Interviewer: The target is the regulatory protein RecX from Candidatus Rhodoluna planktonica, possibly just one domain: MKPSKLKSLRLQTPKPELSTEKLEQRARNILLFQLSSGAKSAKQLRDRLEKKEIPTDLAEKLITRFTEVGLIDDLAVAQTIAQSRKSTRGWSNMAIKRDLQRRGISLENIEIALQEFDSESEYQTALRIAQAKQRTLRNVDALTAQRRLQGFLGRRGYSSAIVYSVVREVLTADSHNF

The starting design is a 67-residue minibinder: MEKKFKKIYGDKIDDKLKKKNKLIRAIIKGLYIFIKNHGGFMSNEEIDKLVVLFAKIMKLISKKIKQ

Computed backbone of the complex, before any changes:
């Protein structure tokens, strides 16, 4: 048996194929798993497919298809996250906007999602969380309470104007000034 | 009166969102498990038809919960 015949046979032997259908199924499974675990933007899902070594052409095909049928919906994600961050974490509109930008949601969709969150609603959220925080500060002097409330609201992205007004309202209401 | 009104509506809206998100997650999880277990015996075209069907179901459920 000659070495050249063995070389020829090896060159003719087909390598195991990576099926395009199998790769597409793998990519689809990645998307469905990610979507089952929580709200995800198109960018977050695209980045995950890239990290899992899905070819860009296939990733864009599936992202487009899932968007067409409504499984991927960046506006719905923005609205869900904005409401959740506001109601459960007391975030300002600016802090919510920054979070949505990090997720790769377009400025247009962010603006639509936040248009229901006007300045009065933002102030009432800041007031609600500041009142709750103030109750943990009953045993400190007024100057310390003011400083801690200002920091608490500042870390949630509220403007200096809102912080000043809310902190003043909370501490004035607690002063028993009758 | 205003504080009570905002608390009541805020809690209601948050509960509806949580219920909707839990249902959507459960539906997608079921689809994921089904395709994981049976997708090897299905073409990509057949799987896509399932994805479309589940997306339609989720859209209908989302409409109902918003109301």
């Amino acid at each position: 048996m000659k070495p050249s015949k063995l070389k020829s046979l090896r060159l003719q032997t087909p390598k195991p194929e990576l099926s395009t259908e199998k790769l597409e199924q793998r990519a689809r499974n990645i998307l469905l798993f990610q979507l089952s675990s929580g709200a995800k933007s198109a960018k977050q899902l695209r980045d995950r497919l890239e990290k899992k070594e899905i070819p860009t052409d296939l990733a864009e095909k599936l992202i487009t298809r899932f968007t067409e049928v409504g499984l991927i919906d960046d506006l719905a994600v923005a609205q869900t996250i904005a409401q959740s961050r506001k109601s459960t974490r007391g975030w300002s509109n600016m802090a919510i906007k920054r979070d949505l930008q990090r997720r790769g949601i377009s400025l247009e969709n962010i603006e639509i999602a936040l248009q229901e969150f006007d300045s009065e609603s933002e102030y009432q959220t800041a007031l609600r969380i500041a009142q709750a925080k103030q109750r943990t500060l009953r045993n400190v002097d007024a100057l310390t309470a003011q400083r801690r409330l200002q920091g608490f609201l500042g870390r949630r992205g509220y403007s200096s104007a809102i912080v000043y007004s809310v902190v003043r309202e909370v501490l004035t209401a607690d002063s028993h000034n009758f | 009166m205003e504080k009570k009104f905002k608390k009541i509506y805020g809690d209601k809206i948050d509960d509806k969102l949580k219920k909707k998100n839990k249902l959507i997650r459960a539906i997608i999880k079921g689809l994921y498990i089904f395709i994981k277990n049976h997708g090897g015996f299905m073409s990509n075209e057949e799987i896509d038809k399932l994805v479309v069907l589940f997306a339609k179901i989720m859209k209908l459920i989302s409409k109902k919960i918003k109301q």

How does it sit?

Designer: All structures and binding effects here are computed, not measured. The binder's second helix lays Ile28, Leu31 and Tyr32 around target Leu32, while its Asp14 and Leu17 reach target Ser87 and Gln83. Its third helix meets target Arg28, Arg65, Phe66, Val69 and Leu71. Substitutions are always in the binder, and each step is compared with the reference, the best design so far.

Interviewer: The first step changes aspartate 14 to threonine, asparagine 44 to tyrosine and alanine 55 to isoleucine. Asp14 hydrogen-bonds to target Ser87, Asn44 bonds to target Arg28 and the Glu21 backbone, and Ala55 touches target Val69 and Leu71. What happens?

Designer: The modelled interface deteriorates sharply, and the binder cannot be placed reliably. Larger side chains at 44 and 55 may crowd the target, but no single substitution can be blamed.

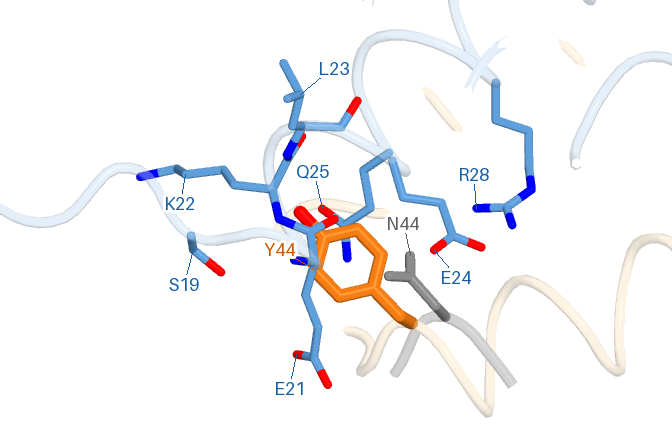
Asparagine 44 to tyrosine, overlaid on the earlier pose near target Glu21, Glu24 and Arg28, with the old side chain gray, the new orange and target residues blue. In every panel, a dashed line is a polar contact in that particular model; the text goes by what most predictions agree on, which may be fewer bonds.

Interviewer: What about aspartate 14 to glutamine alone, at that Ser87 bond?

Designer: It is predicted to be neutral. Gln14 rests against target Gln83 instead, so the bond seems replaceable.

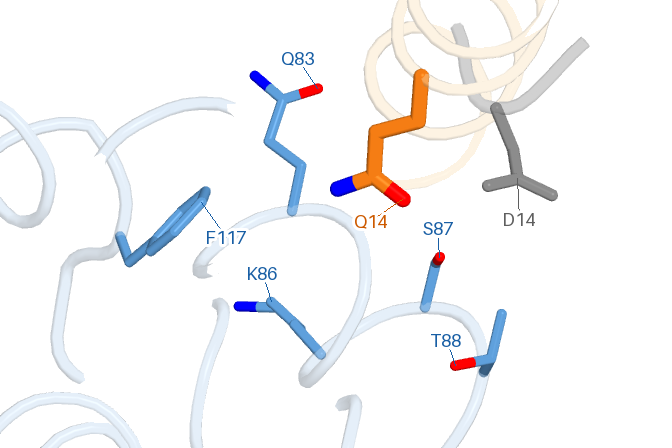
Aspartate 14 to glutamine, near target Gln83 and Ser87.

Interviewer: Next come aspartate 14 to threonine, tyrosine 32 to phenylalanine and isoleucine 47 to glutamate. Tyr32 covers target Asn29, Leu32 and Phe33; Ile47 meets target Gln25 and Arg28.

Designer: The combination scores below the reference. Thr14 touches Ser87 without bonding, Phe32 keeps the tyrosine's neighbors, and Glu47 forms a salt bridge with Arg28 but leaves Gln25. The bridge may not repay the lost nonpolar packing.

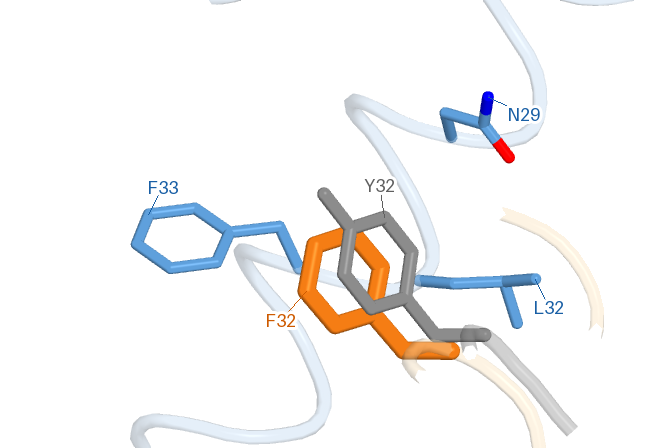
Tyrosine 32 to phenylalanine, beside target Asn29, Leu32 and Phe33.

Interviewer: Suppose lysine 3 to serine, at a position without lasting target contact, accompanies asparagine 44 to tyrosine and alanine 55 to isoleucine?

Designer: That is computed to be strongly unfavorable, with no dependable placement. Suspicion falls on the pair shared with the first step.

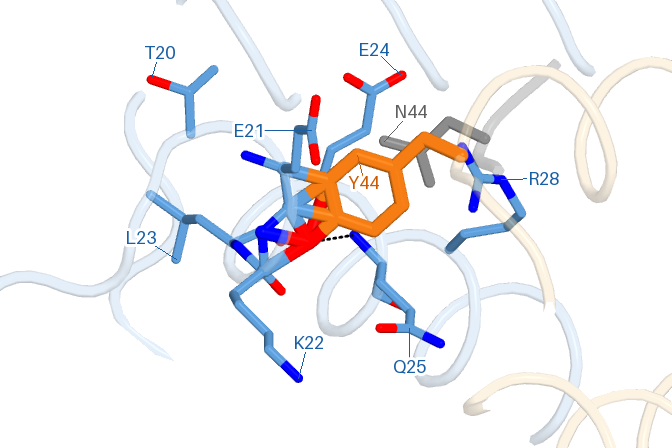
Asparagine 44 to tyrosine, near target Glu21, Glu24 and Arg28.

Interviewer: And lysine 6 to leucine? That first-helix lysine has no stable partner on the target.

Designer: It scores level with the reference. The leucine finds no partner either.

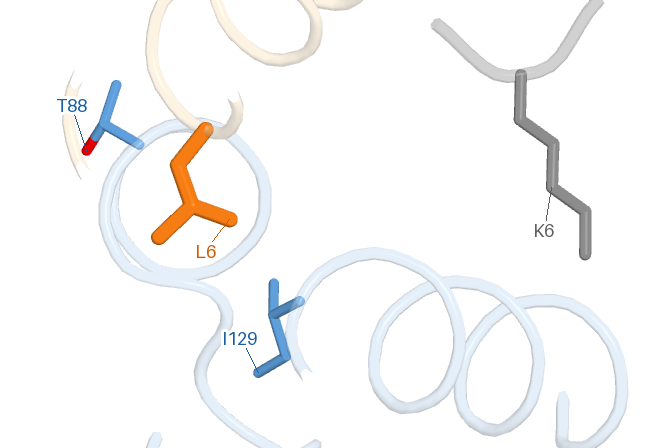
Lysine 6 to leucine near target Thr88 and Ile129, with the old binder overlaid on the new pose.

Interviewer: How about lysine 3 to leucine, also outside the contact area?

Designer: The prediction is essentially unchanged, and Leu3 stays clear of the target.

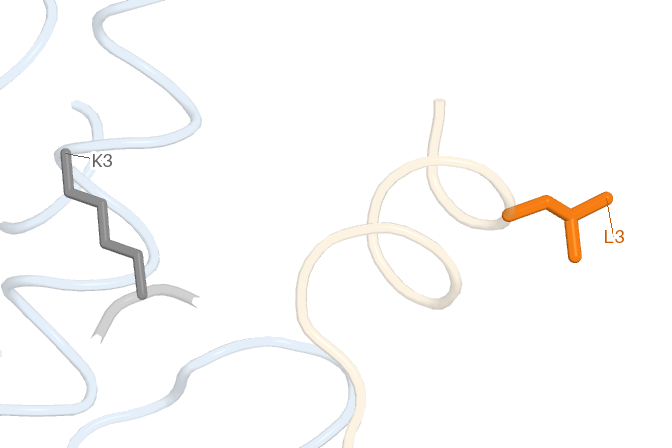
Lysine 3 to leucine, with the old binder overlaid on the new pose and no target residue close enough to draw.

Interviewer: And lysine 3 to threonine?

Designer: This is predicted to be neutral too. Thr3 makes no lasting contact, which probably explains the position's tolerance.

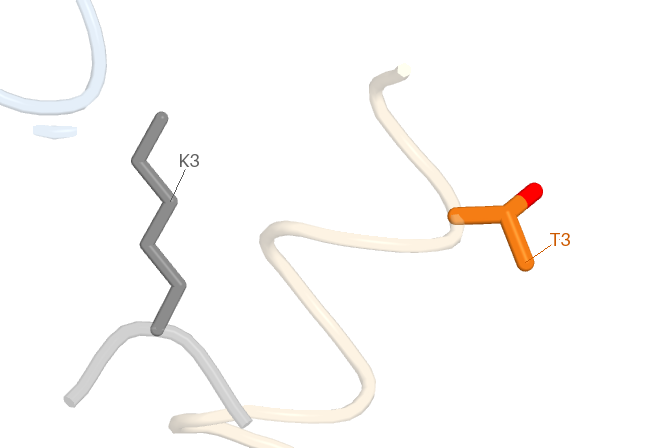
Lysine 3 to threonine, with the old binder overlaid on the new pose and no target residue within drawing range.

Interviewer: Does tyrosine 32 to leucine matter, against target Asn29, Leu32 and Phe33?

Designer: The modelled interface holds steady. Leucine reaches the same residues, suggesting that this largely nonpolar patch needs neither ring nor hydroxyl. The starting design remains the reference.

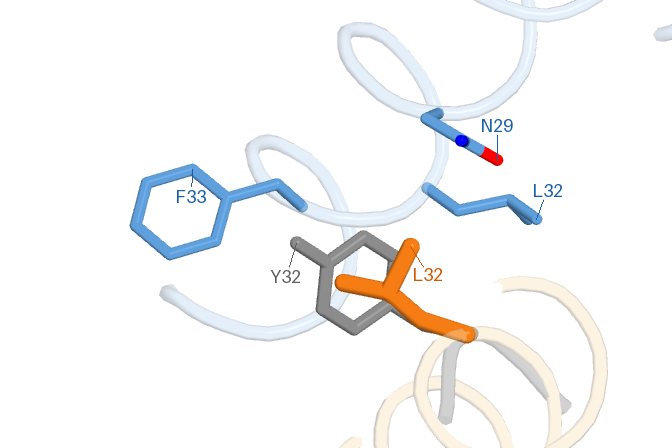
Tyrosine 32 to leucine, beside target Asn29, Leu32 and Phe33.

Interviewer: Take isoleucine 24 to arginine, in the second helix. The isoleucine has no consistent target contact.

Designer: It is predicted to boost binding and becomes the reference. Arg24 lies against target Leu71 and hydrogen-bonds to its backbone; a long donor plausibly suits this loop, where a carbonyl can accept the bond. Elsewhere, binder Glu2 gains a salt bridge with target Arg89, and binder Phe5 meets target Thr88 and Arg89, which may also contribute.

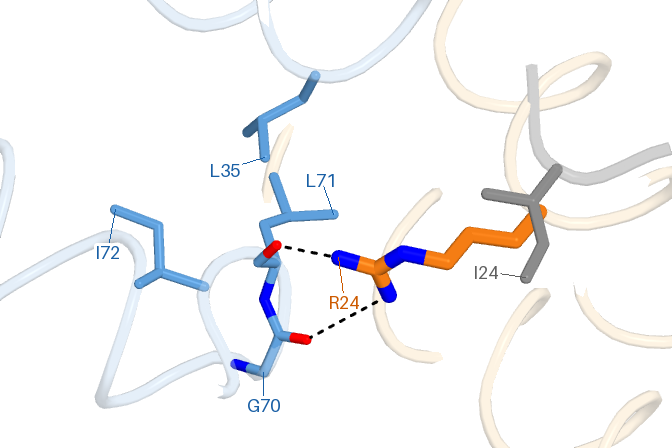
Isoleucine 24 to arginine, near target Gly70, Leu71 and Ile72.

Interviewer: Now lysine 12 to glutamate, aspartate 14 to glutamate and tyrosine 32 to aspartate. Here Lys12 grazes target Ser87, Asp14 grazes target Gln83, and Tyr32 holds its usual patch.

Designer: Together they are predicted to be deleterious. Glu12 has no partner and Glu14 bonds to Ser87, while Asp32 retains only target Leu32. The recently gained Glu2 and Phe5 contacts disappear. A short, charged group on a greasy patch is a likely cost.

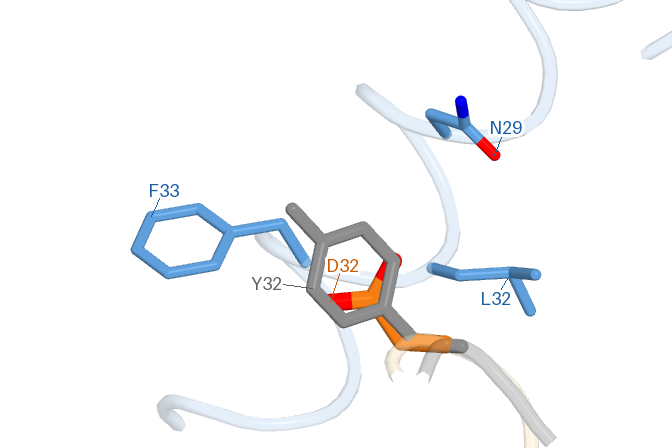
Tyrosine 32 to aspartate, beside target Asn29, Leu32 and Phe33.

Interviewer: What of isoleucine 28 to leucine, asparagine 44 to tyrosine and valine 51 to alanine? Ile28 touches target Leu32, Leu35, Ser36 and Leu71, Asn44 has its Glu21 and Arg28 bonds, and Val51 meets target Phe66.

Designer: They score far below the reference. Leu28 loses target Leu32 and Leu71, Ala51 leaves Phe66, and Tyr44 leans on target Glu24 and Arg28 without those bonds. Tyr44 has now featured repeatedly in large losses, but never alone, and thinner packing could matter as well.

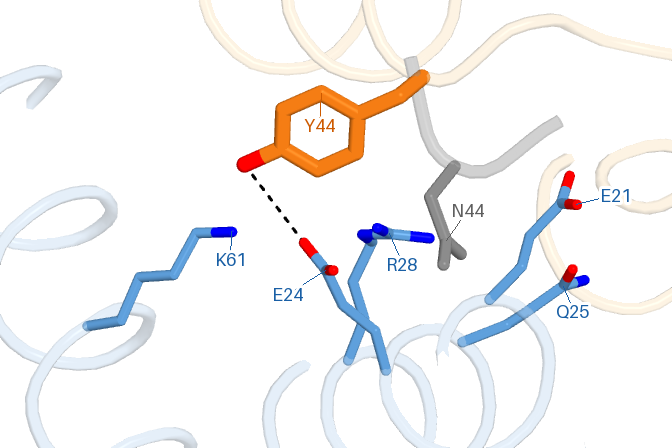
Asparagine 44 to tyrosine, near target Glu24, Gln25 and Arg28.

Interviewer: Then there is isoleucine 28 to glutamine, in that same leucine cluster, with glycine 39 to glutamine and glycine 40 to glutamine. Both glycines just brush target Gln25.

Designer: The set is predicted to diminish binding. Gln28 bonds to the Leu71 backbone and keeps Leu35, but loses Leu32 and Ser36. Gln39 bonds to target Asn29, Gln40 finds nothing, and binder Asn44 loses its Arg28 bond. The added hydrogen bonds may not compensate for lost hydrophobic contact.

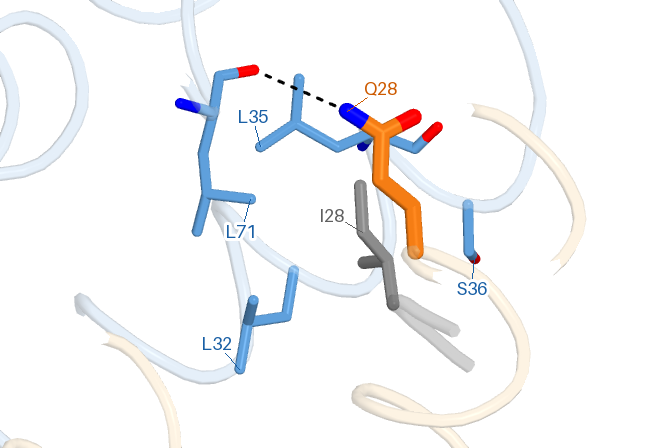
Isoleucine 28 to glutamine, among target Leu32, Leu35, Ser36 and Leu71.

Interviewer: Consider glutamate 2 to lysine, aspartate 11 to threonine and valine 51 to leucine. Glu2 and Asp11 form salt bridges with target Arg89 and Arg128 respectively, and Val51 touches Phe66.

Designer: The net effect is computed to be neutral. Both bridges go, while Leu51 spreads across target Leu32, Phe66 and Leu71. Gains and losses may cancel, or each may be small.

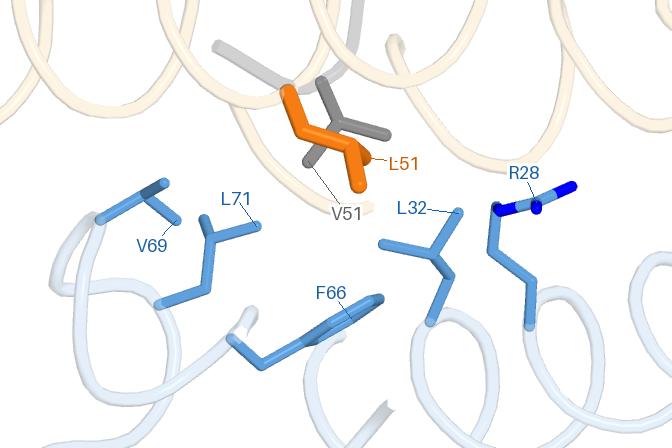
Valine 51 to leucine, near target Leu32, Phe66 and Leu71.

Interviewer: And leucine 17 to methionine, where the leucine rests on target Gln83?

Designer: It scores about the same. Met17 shifts to target Gln79 and Thr80, and binder Asp14 settles against Gln83, perhaps offsetting contacts lost by binder Glu2 and Phe5.

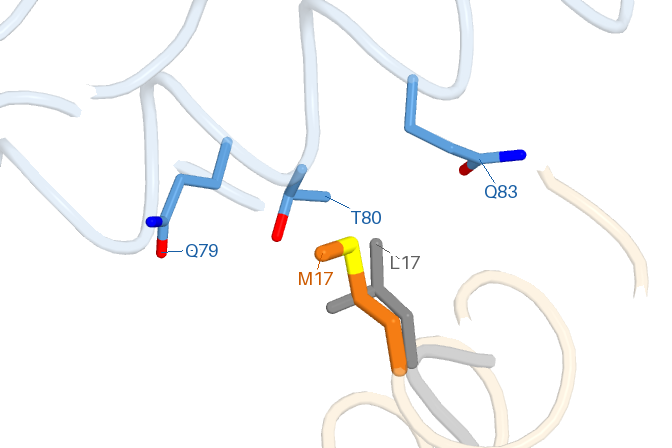
Leucine 17 to methionine, beside target Gln79, Thr80 and Gln83.

Interviewer: What about isoleucine 13 to lysine, glycine 40 to aspartate and methionine 58 to isoleucine? Ile13 now touches target Thr88, Gly40 skims Gln25, and Met58 lies on Leu71.

Designer: The modelled interface improves, and this becomes the reference. Lys13 forms a salt bridge with target Glu116 and Asp40 with target Lys22, while Ile58 hardly reaches Leu71. Binder Ile8 and Tyr9 gain packing, though the Glu2 bridge goes. Complementary charges at the edges are a plausible reason, but the contributions cannot be separated.

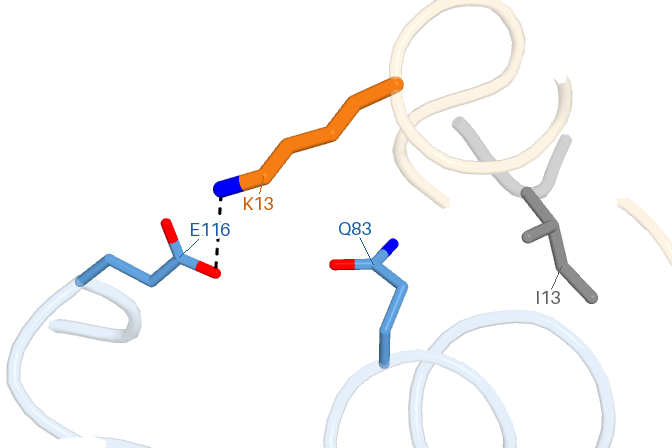
Isoleucine 13 to lysine near target Gln83 and Glu116, with the old binder overlaid on the new pose.

Interviewer: How does valine 51 to isoleucine fare against target Phe66?

Designer: It is predicted to be neutral. Ile51 keeps that contact, so there seems to be room for a slightly larger aliphatic group.

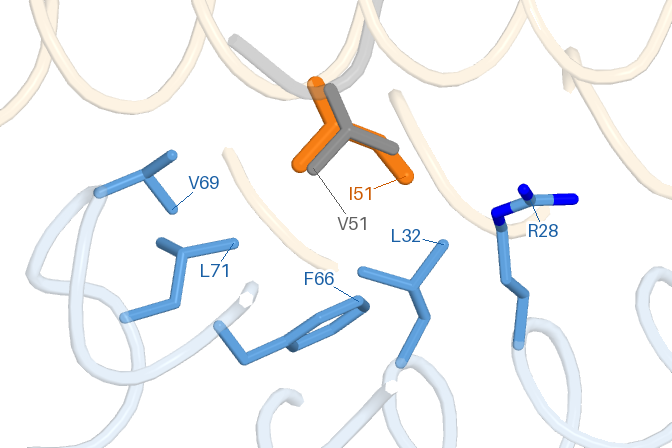
Valine 51 to isoleucine, near target Leu32, Phe66 and Val69.

Interviewer: Next are arginine 25 to histidine, leucine 31 to tyrosine and tyrosine 32 to isoleucine. Arg25 lies along target Ser36 and Ser37, and the other two flank target Leu32.

Designer: The modelled interface deteriorates severely, leaving no trustworthy pose. A bulky ring at 31 might disrupt the central packing, but there are no contacts to confirm it.

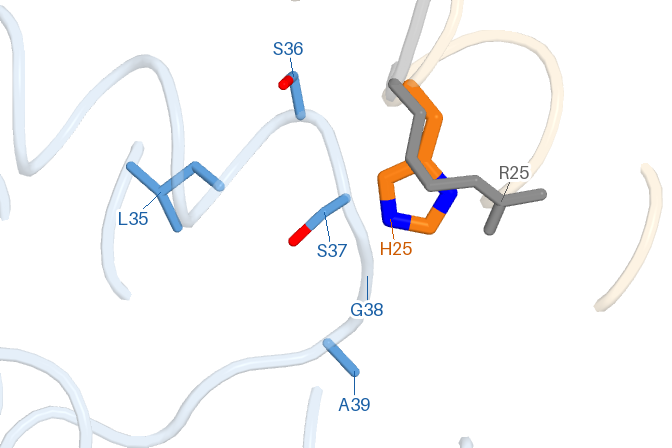
Arginine 25 to histidine, near target Ser36 and Ser37.

Interviewer: And asparagine 44 to glutamate, at the bonds to target Glu21 and Arg28?

Designer: It scores on a par with the reference. Glu44 loses both bonds and sits near the like charge of target Glu24; the contacts don't explain why that is tolerated. It does suggest that lost bonds alone cannot account for the Tyr44 results.

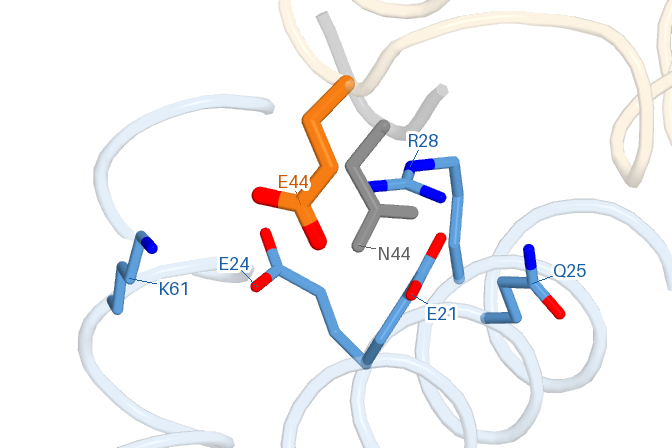
Asparagine 44 to glutamate, near target Glu21, Glu24 and Arg28.

Interviewer: Which design is best overall?

Designer: The one carrying isoleucine 24 to arginine, isoleucine 13 to lysine, glycine 40 to aspartate and methionine 58 to isoleucine. It scores above the start, with a confidently predicted interface: MEKKFKKIYGDKKDDKLKKKNKLRRAIIKGLYIFIKNHGDFMSNEEIDKLVVLFAKIIKLISKKIKQ

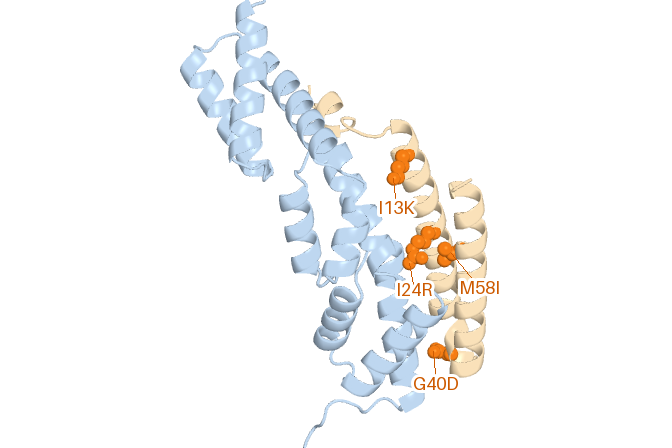
The final complex, with the target pale blue, the binder pale orange and the substituted side chains as orange spheres.

Interviewer: So what does this target want from a binder?

Designer: The predictions favor a nonpolar center against target Leu32, Phe33, Leu35, Phe66 and Leu71. In the binder, that means isoleucine at 28, leucine at 31, tyrosine or leucine at 32, and valine or isoleucine at 51. Around it, they favor Arg24 reaching the target's Leu71 backbone, the only gain isolated to one substitution, and probably Lys13 and Asp40 opposite target Glu116 and Lys22. Binder positions 3, 6, 14 and 17 tolerate some change.

They lean against polar replacements at binder positions 28, 32 and 47, shrinking 51, and added bulk at 31 or 55. Above all they disfavor designs with tyrosine at 44, where asparagine or glutamate serves. Each of these warnings rests on combined substitutions, so individual blame remains uncertain.